The surface this nanobody covers on its target, a MerR-family transcriptional regulator from the Brucella/Ochrobactrum group, is built from helices, a short strand and the loops beside them. Oily side chains there lie close to acidic and basic ones, so a binder meets both grease and charge. Every statement about binding here is read from computed structures; nothing was tested at the bench.

Target sequence: MSMMTKREFLATSGLKGGTLEIWLRQEWIIPKRTAEGAVTFSDADIARARLIKELKKDFGANDAGVDVILHLLDQLHGMRRSLELLRVTLVEDRAKHGE
Starting nanobody sequence: QVQLVESGGGLVQAGGSLRLSCAASGSTRRAYVEGWYRQAPGKQRELVAAILLNVIKVYADSVKGRFTLSRDNAKNTVYLQMNSLKPEDTAVYYCNVYGYYDYWGQGTQVTVSS

Numbers simply count along each chain. In the starting model, the nanobody's CDR1 lies near target Glu27 and the helix from His71 to Gly78. CDR2 rests on target Met79, Ser82, Leu85 and Leu86, while CDR3 reaches from target Ile29, Ile30 and Lys32 across to Arg81. Each variant is compared with the parent sequence, meaning the best design up to that point.

The first variant combines p.Val33Ile in CDR1 with p.Tyr100Leu in CDR3. According to the prediction, it binds the target much worse than the parent sequence, which stays. Val33 packs on target Arg81; Tyr100 packs on Ile29, Ile30 and Arg48 and hydrogen-bonds to Asp45. The variant's pose is too uncertain to show new contacts, but leucine cannot make that hydrogen bond, a likely part of the loss.

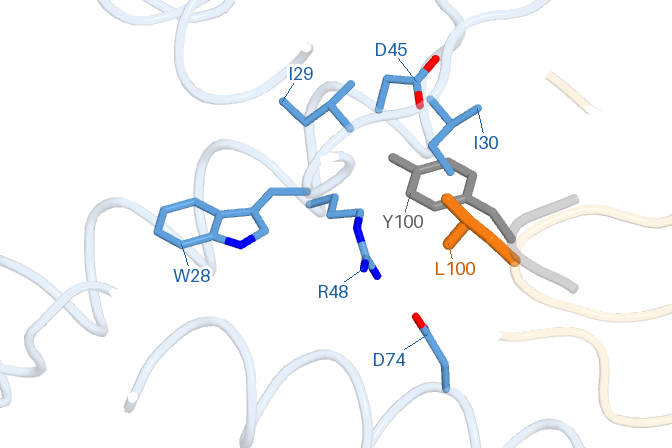
Close-up of p.Tyr100Leu, with the old side chain gray, the new one orange and target residues including Ile29, Ile30, Asp45 and Arg48 blue. In every panel, a dashed line is a polar contact in that particular model; a bond that most other predictions lack is treated as absent in the text.

Next come p.Arg30Lys and p.Tyr32Ala in CDR1, with p.Tyr98Leu and p.Tyr100Thr in CDR3. Should these be made, recognition of the target is predicted to deteriorate, and the parent sequence is kept. Arg30 loses its salt bridge with target Asp67, and Lys30 finds no lasting contact. Ala32 keeps only Gly78 of Tyr32's contacts with His71, Asp74, Gln75 and Gly78. Leu98 still packs on His77 and Arg81, but Thr100 reaches only Ile30. The smaller side chains at 32 and 100 probably leave surface uncovered.

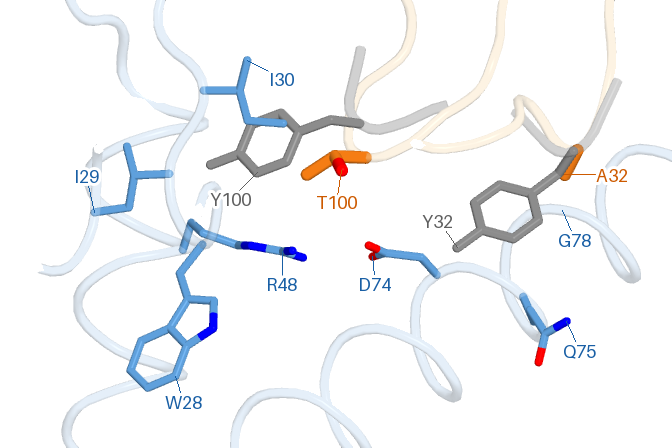
Close-up of p.Tyr100Thr and p.Tyr32Ala, with target residues including Ile30, Arg48, Asp74 and Gly78.

The next variant carries p.Arg29Pro in CDR1 and p.Leu52Tyr in CDR2. As a variant of the parent sequence, it is predicted to be a much weaker binder of the target, and neither replacement is carried forward. Arg29 forms a salt bridge with target Glu27, and Leu52 packs on Ser82, Leu85 and Leu86. No reliable pose shows what replaces them. Proline does away with the positive charge beside Glu27, which may contribute.

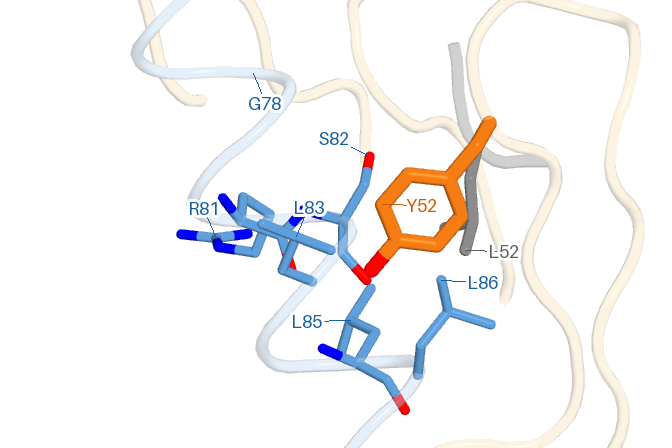
Close-up of p.Leu52Tyr, the variant laid onto the earlier design's pose, with target residues including Ser82, Leu85 and Leu86.

Four replacements follow: p.Leu53Phe in CDR2, and p.Tyr98Asn, p.Tyr100Ser and p.Tyr101Phe in CDR3. Against the target, they are predicted to make for a much worse binder, so the parent sequence stands. Leu53 packs on target Met79 and Ser82, and Tyr98 on His77, Gly78 and Arg81. Tyr101 packs on Lys32 and hydrogen-bonds to Ser42 and Asp45. The variant's placement is doubtful, so its contacts cannot be compared. Phe101 lacks the hydroxyl needed for Tyr101's hydrogen bonds, one plausible cost among four changes.

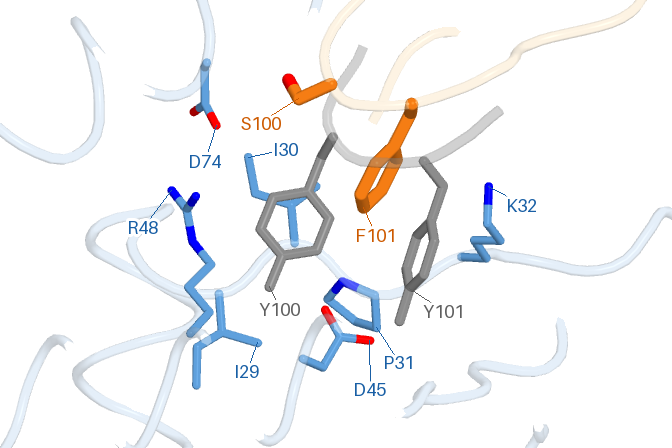
Close-up of p.Tyr101Phe and p.Tyr100Ser, with target residues including Ile30, Lys32, Asp45 and Arg48.

Now p.Leu53Val in CDR2 is paired with p.Tyr101Gln in CDR3. According to the prediction, this variant binds the target much better than the parent sequence and becomes the new parent. Val53 still packs on target Met79, and its backbone hydrogen-bonds to Ser82. Gln101 keeps the hydrogen bonds to Ser42 and Asp45, adds one to the backbone of Ile30, and packs on Lys32 and Ala44. Glutamine's polar amide probably suits this polar pocket, though the two replacements are not separated.

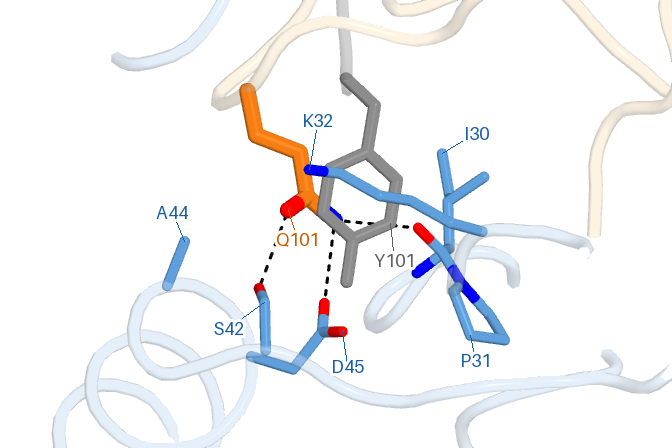
Close-up of p.Tyr101Gln, with target residues including Ile30, Lys32, Ser42 and Asp45.

In CDR1, p.Arg29Val is joined by p.Val33Asp. Should both be made, recognition of the target is predicted to deteriorate, and the parent sequence remains. Arg29 had salt bridges with target Glu27 and Asp67 and a hydrogen bond to the backbone of Gln26; Val29 packs on Ile30 instead. Val33 had packed on Gly78 and Arg81, whereas Asp33 gains a salt bridge with Arg81 and a hydrogen bond to Ser82. With contacts both won and lost, the model does not explain the result.

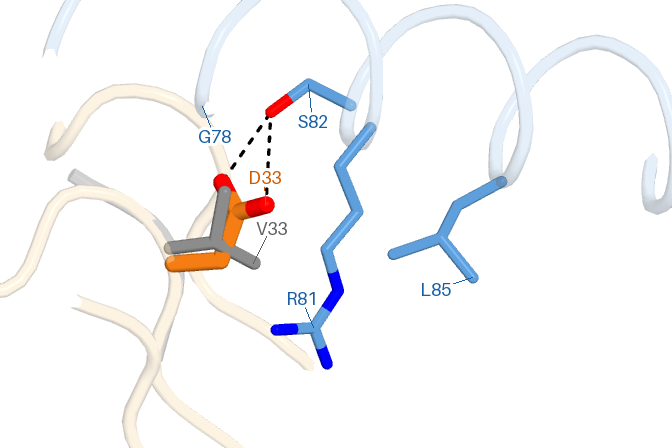
Close-up of p.Val33Asp, with target residues Gly78, Arg81, Ser82 and Leu85.

The following pair is p.Leu52Phe in CDR2 and p.Asp102Gln in CDR3. As a variant of the parent sequence, it is predicted to be a much weaker binder, and the parent is retained. Leu52 packs on target Ser82, Leu85 and Leu86, and Asp102 forms a salt bridge with Arg81. The new pose cannot be trusted in detail. Neutral glutamine cannot keep that salt bridge, which probably hurts, though the bulkier Phe52 may share the blame.

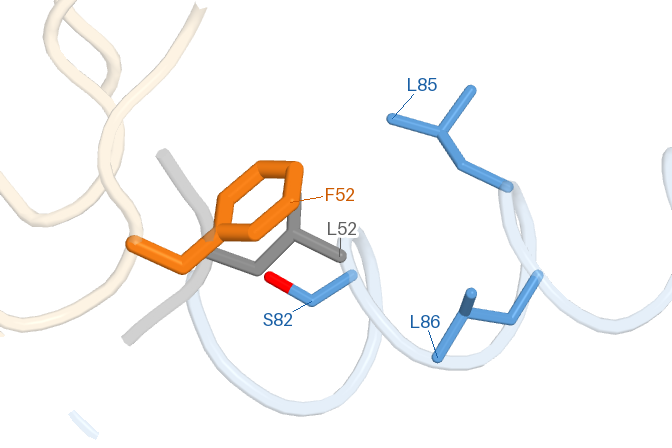
Close-up of p.Leu52Phe, with target residues Ser82, Leu85 and Leu86.

CDR1 then receives p.Arg30Asn and p.Val33Pro. Against the target, these are predicted to make for a worse binder, and the parent sequence is unchanged. Arg30 had a salt bridge with target Asp67, hydrogen bonds to the backbones of Glu27 and Asp67, and packing on Ile30 and Asp74. Asn30 holds no stable contact, while Pro33 keeps Arg81 but not Gly78. Losing arginine's positive charge near acidic residues is a likely cost.

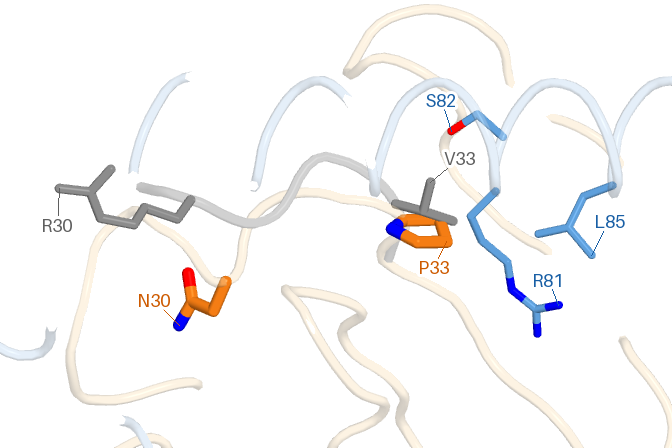
Close-up of p.Arg30Asn and p.Val33Pro, the old binder laid onto the new pose, with target residues Arg81, Ser82 and Leu85.

Four replacements come together: p.Arg29Asp and p.Val33Leu in CDR1, p.Val53Leu in CDR2 and p.Tyr98Trp in CDR3. According to the prediction, the variant binds the target much worse than the parent sequence, which is kept. Asp29 loses the salt bridges to target Glu27 and Asp67, leaving a backbone hydrogen bond to His71. Leu33 makes only glancing contacts, Leu53 packs on Met79, Ser82 and Leu83, and Trp98 keeps Arg81 but not His77. A negative charge at 29, near Glu27, is probably unfavorable.

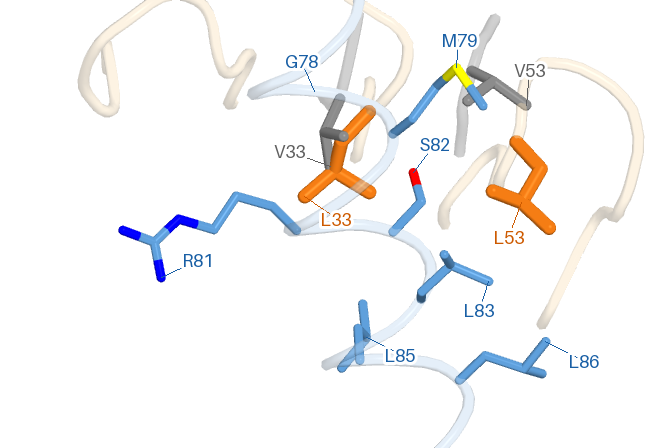
Close-up of p.Val53Leu and p.Val33Leu, with target residues including Met79, Arg81, Ser82 and Leu83.

The next variant has p.Arg30Ser in CDR1 and p.Tyr98Lys in CDR3. Should these be made, recognition of the target is predicted to deteriorate sharply, and the parent sequence stays. Arg30 holds target Asp67, Asp74 and Ile30, while Tyr98 packs on His77 and Arg81. The replacements have no dependable pose. Serine cannot supply Arg30's positive charge, a likely contributor here.

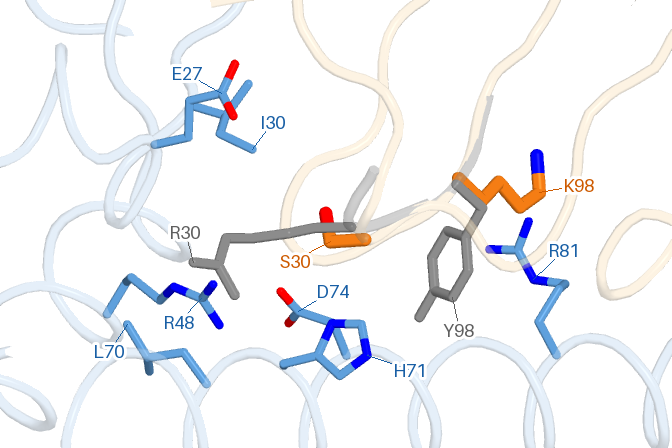
Close-up of p.Arg30Ser and p.Tyr98Lys, the variant laid onto the earlier design's pose, with target residues including Ile30, Asp74 and Arg81.

Two neighbors in CDR3 change next, p.Tyr98Phe and p.Gly99Ile. As a variant of the parent sequence, this is predicted to be a stronger binder of the target, and both replacements are carried forward. Phe98 packs on target His77 and Arg81 as Tyr98 did, and also on Gly78. Gly99 hardly met His77, whereas Ile99 packs on Ile30 and Asp74. The added oily side chain beside Ile30 plausibly helps, but the pair is not separated.

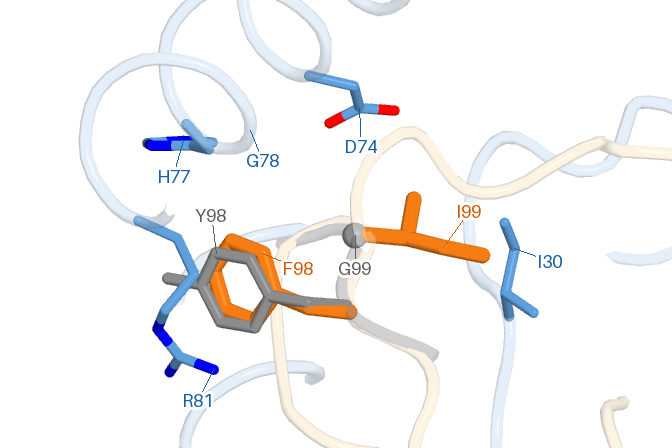
Close-up of p.Tyr98Phe and p.Gly99Ile, with target residues Ile30, Asp74, His77, Gly78 and Arg81.

Now p.Arg29Lys in CDR1 accompanies p.Phe98Trp in CDR3. Against the target, the pair is predicted to make for a worse binder, and the parent sequence is kept. Arg29 had a salt bridge with target Asp74 and a backbone hydrogen bond to Glu27; Lys29 only grazes Glu27. Trp98 retains Arg81 but loses His77 and Gly78. Tryptophan may simply be too large here.

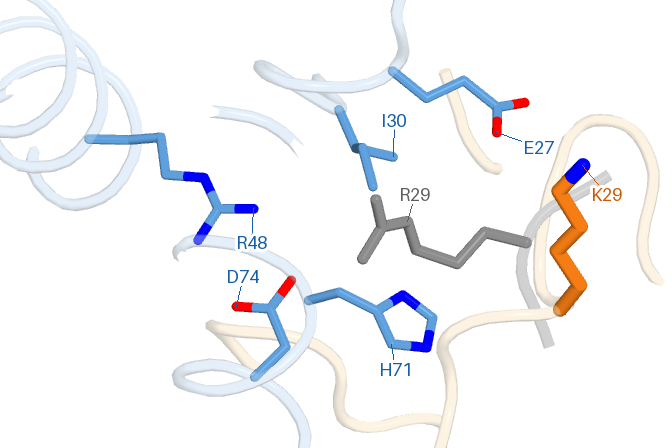
Close-up of p.Arg29Lys, with target residues including Glu27, Arg48 and Asp74.

Four replacements follow: p.Arg29Ser and p.Tyr32Gln in CDR1, p.Asn54Gly and p.Lys57Ile in CDR2. According to the prediction, the variant binds the target better than the parent sequence and takes its place. Ser29 has no stable contact, giving up Arg29's salt bridge with target Asp74. Tyr32 touched only Gln75, whereas Gln32 packs on Asp74, Gln75 and Gly78, a polar side chain probably suited to polar neighbors. Positions 54 and 57 show no steady contact before or after, so their contribution is unclear.

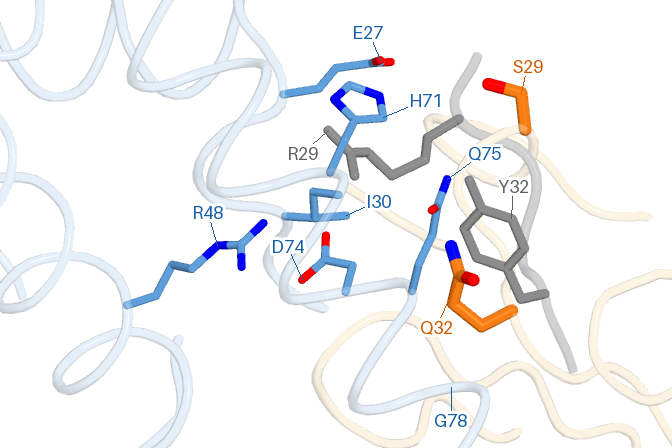
Close-up of p.Tyr32Gln and p.Arg29Ser, with target residues including Arg48, Asp74, Gln75 and Gly78.

The next combination is p.Gln32Met in CDR1 and p.Tyr100Ser in CDR3. Should it be made, recognition of the target is predicted to deteriorate, and the parent sequence remains. Met32 keeps target Gln75 and Gly78 but loses Asp74. Tyr100 had packed on Ile30, Ala44 and Arg48 and hydrogen-bonded to Asp45 and the backbone of Ile30; Ser100 just brushes Arg48 and Asp74. Serine is probably too small to fill the tyrosine's place.

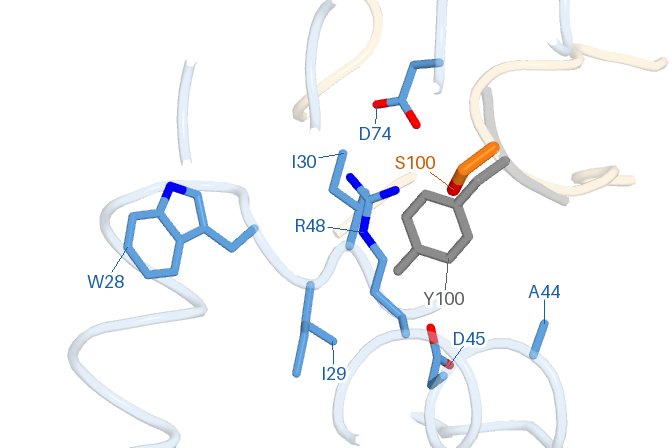
Close-up of p.Tyr100Ser, with target residues including Ile30, Ala44, Asp45 and Arg48.

CDR1's p.Arg30Gly is then tried with CDR3's p.Tyr100Leu. As a variant of the parent sequence, it is predicted to be a much weaker binder, and the parent is retained. Arg30 had a salt bridge with target Asp74 and hydrogen bonds to His71 and the backbone of Glu27; Gly30 has no stable contact. Leu100 packs only on Asp74, an oily side chain against a charged one, which is probably a poor exchange for Tyr100's mixed contacts.

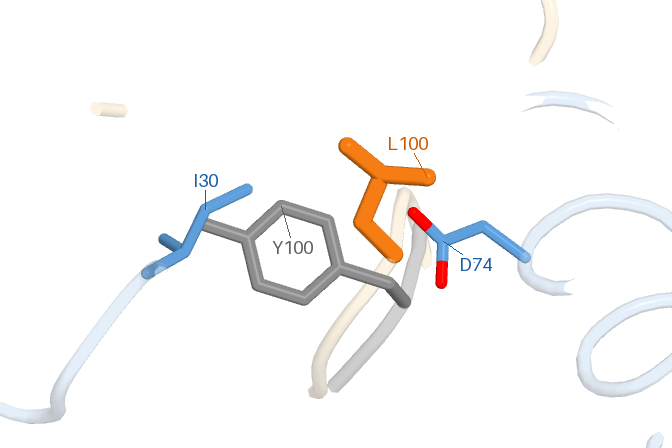
Close-up of p.Tyr100Leu, the old binder laid onto the new pose, with target residues Ile30 and Asp74.

In the next variant, p.Val33Arg in CDR1 meets p.Phe98Gly in CDR3. Against the target, they are predicted to make for a much worse binder, and the parent sequence stands. Arg33 still packs on target Arg81, but brings like charges together, which is probably unfavorable. Gly98 has no side chain to replace Phe98's packing on His77, Gly78 and Arg81.

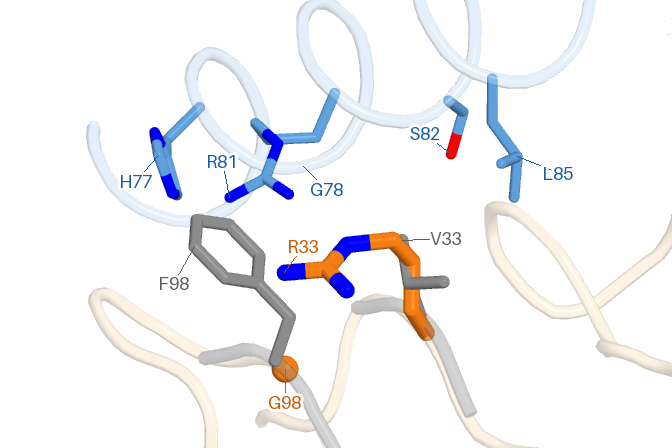
Close-up of p.Val33Arg and p.Phe98Gly, with target residues including His77, Gly78 and Arg81.

The last variant places p.Val53Pro and p.Ile57Tyr in CDR2. According to the prediction, it binds the target about as well as the parent sequence, which is kept. Pro53 gives up target Met79 for a faint touch on Ser82, and Leu52 no longer packs on Leu85. Position 57 has no steady contact either way. The contacts do not explain why these losses leave the prediction unmoved.

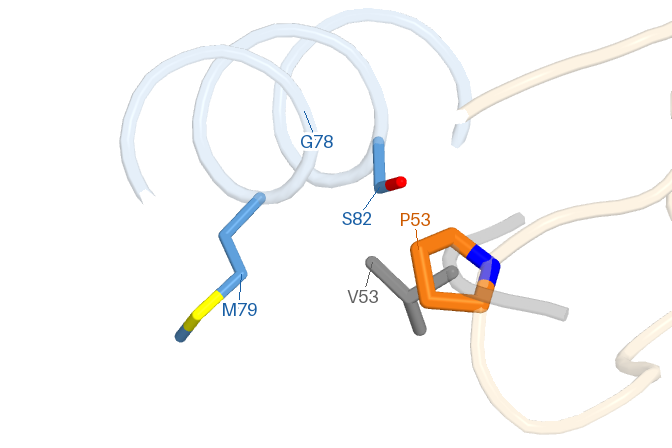
Close-up of p.Val53Pro, with target residues Gly78, Met79 and Ser82.

The best design overall is therefore the parent sequence that emerged with p.Arg29Ser, p.Tyr32Gln, p.Asn54Gly and p.Lys57Ile, which also carries p.Leu53Val, p.Tyr98Phe, p.Gly99Ile and p.Tyr101Gln. It is predicted to bind much better than the starting nanobody, through a confidently modelled interface.

Final nanobody sequence: QVQLVESGGGLVQAGGSLRLSCAASGSTSRAQVEGWYRQAPGKQRELVAAILVGVIIVYADSVKGRFTLSRDNAKNTVYLQMNSLKPEDTAVYYCNVFIYQDYWGQGTQVTVSS

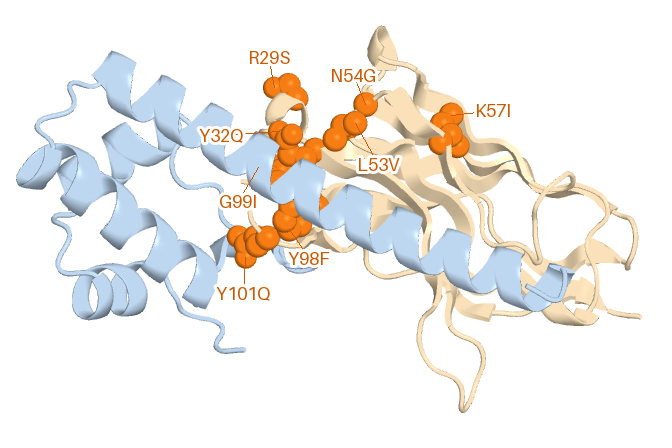
The whole final complex, with the target pale blue, the binder pale orange and the side chains that differ from the start shown as orange spheres.

What this target wants, as far as the predictions show, is a binder whose CDR3 mixes aromatic, oily and polar side chains. They favor tyrosine at 100, where leucine, threonine and serine all accompany losses: it offers both a ring for Ile30 and Arg48 and a hydroxyl for Asp45. Position 98 favors phenylalanine against His77, Gly78 and Arg81, with tryptophan apparently too large and glycine too small. Glutamine at 101 suits Ser42, Asp45 and the backbone of Ile30, and isoleucine at 99 adds grease beside Ile30. Asp102 is best left to pair with Arg81.

In CDR1, Arg30 should stay near Asp74 and His71, since every replacement tried there came with a loss. Val33 is also worth keeping: larger, charged and proline replacements all fared worse, even aspartate with its new salt bridge to Arg81. Glutamine at 32 looks better than alanine or methionine. Position 29 is less clear, because serine appears in the best design while proline, valine, aspartate and lysine appear in losing ones. In CDR2, Leu52 suits Ser82, Leu85 and Leu86 better than the aromatics tried, and valine at 53 is a sound choice, though proline may be tolerated. Most of these replacements were made in company, so each preference is a lead to test singly, not a settled rule.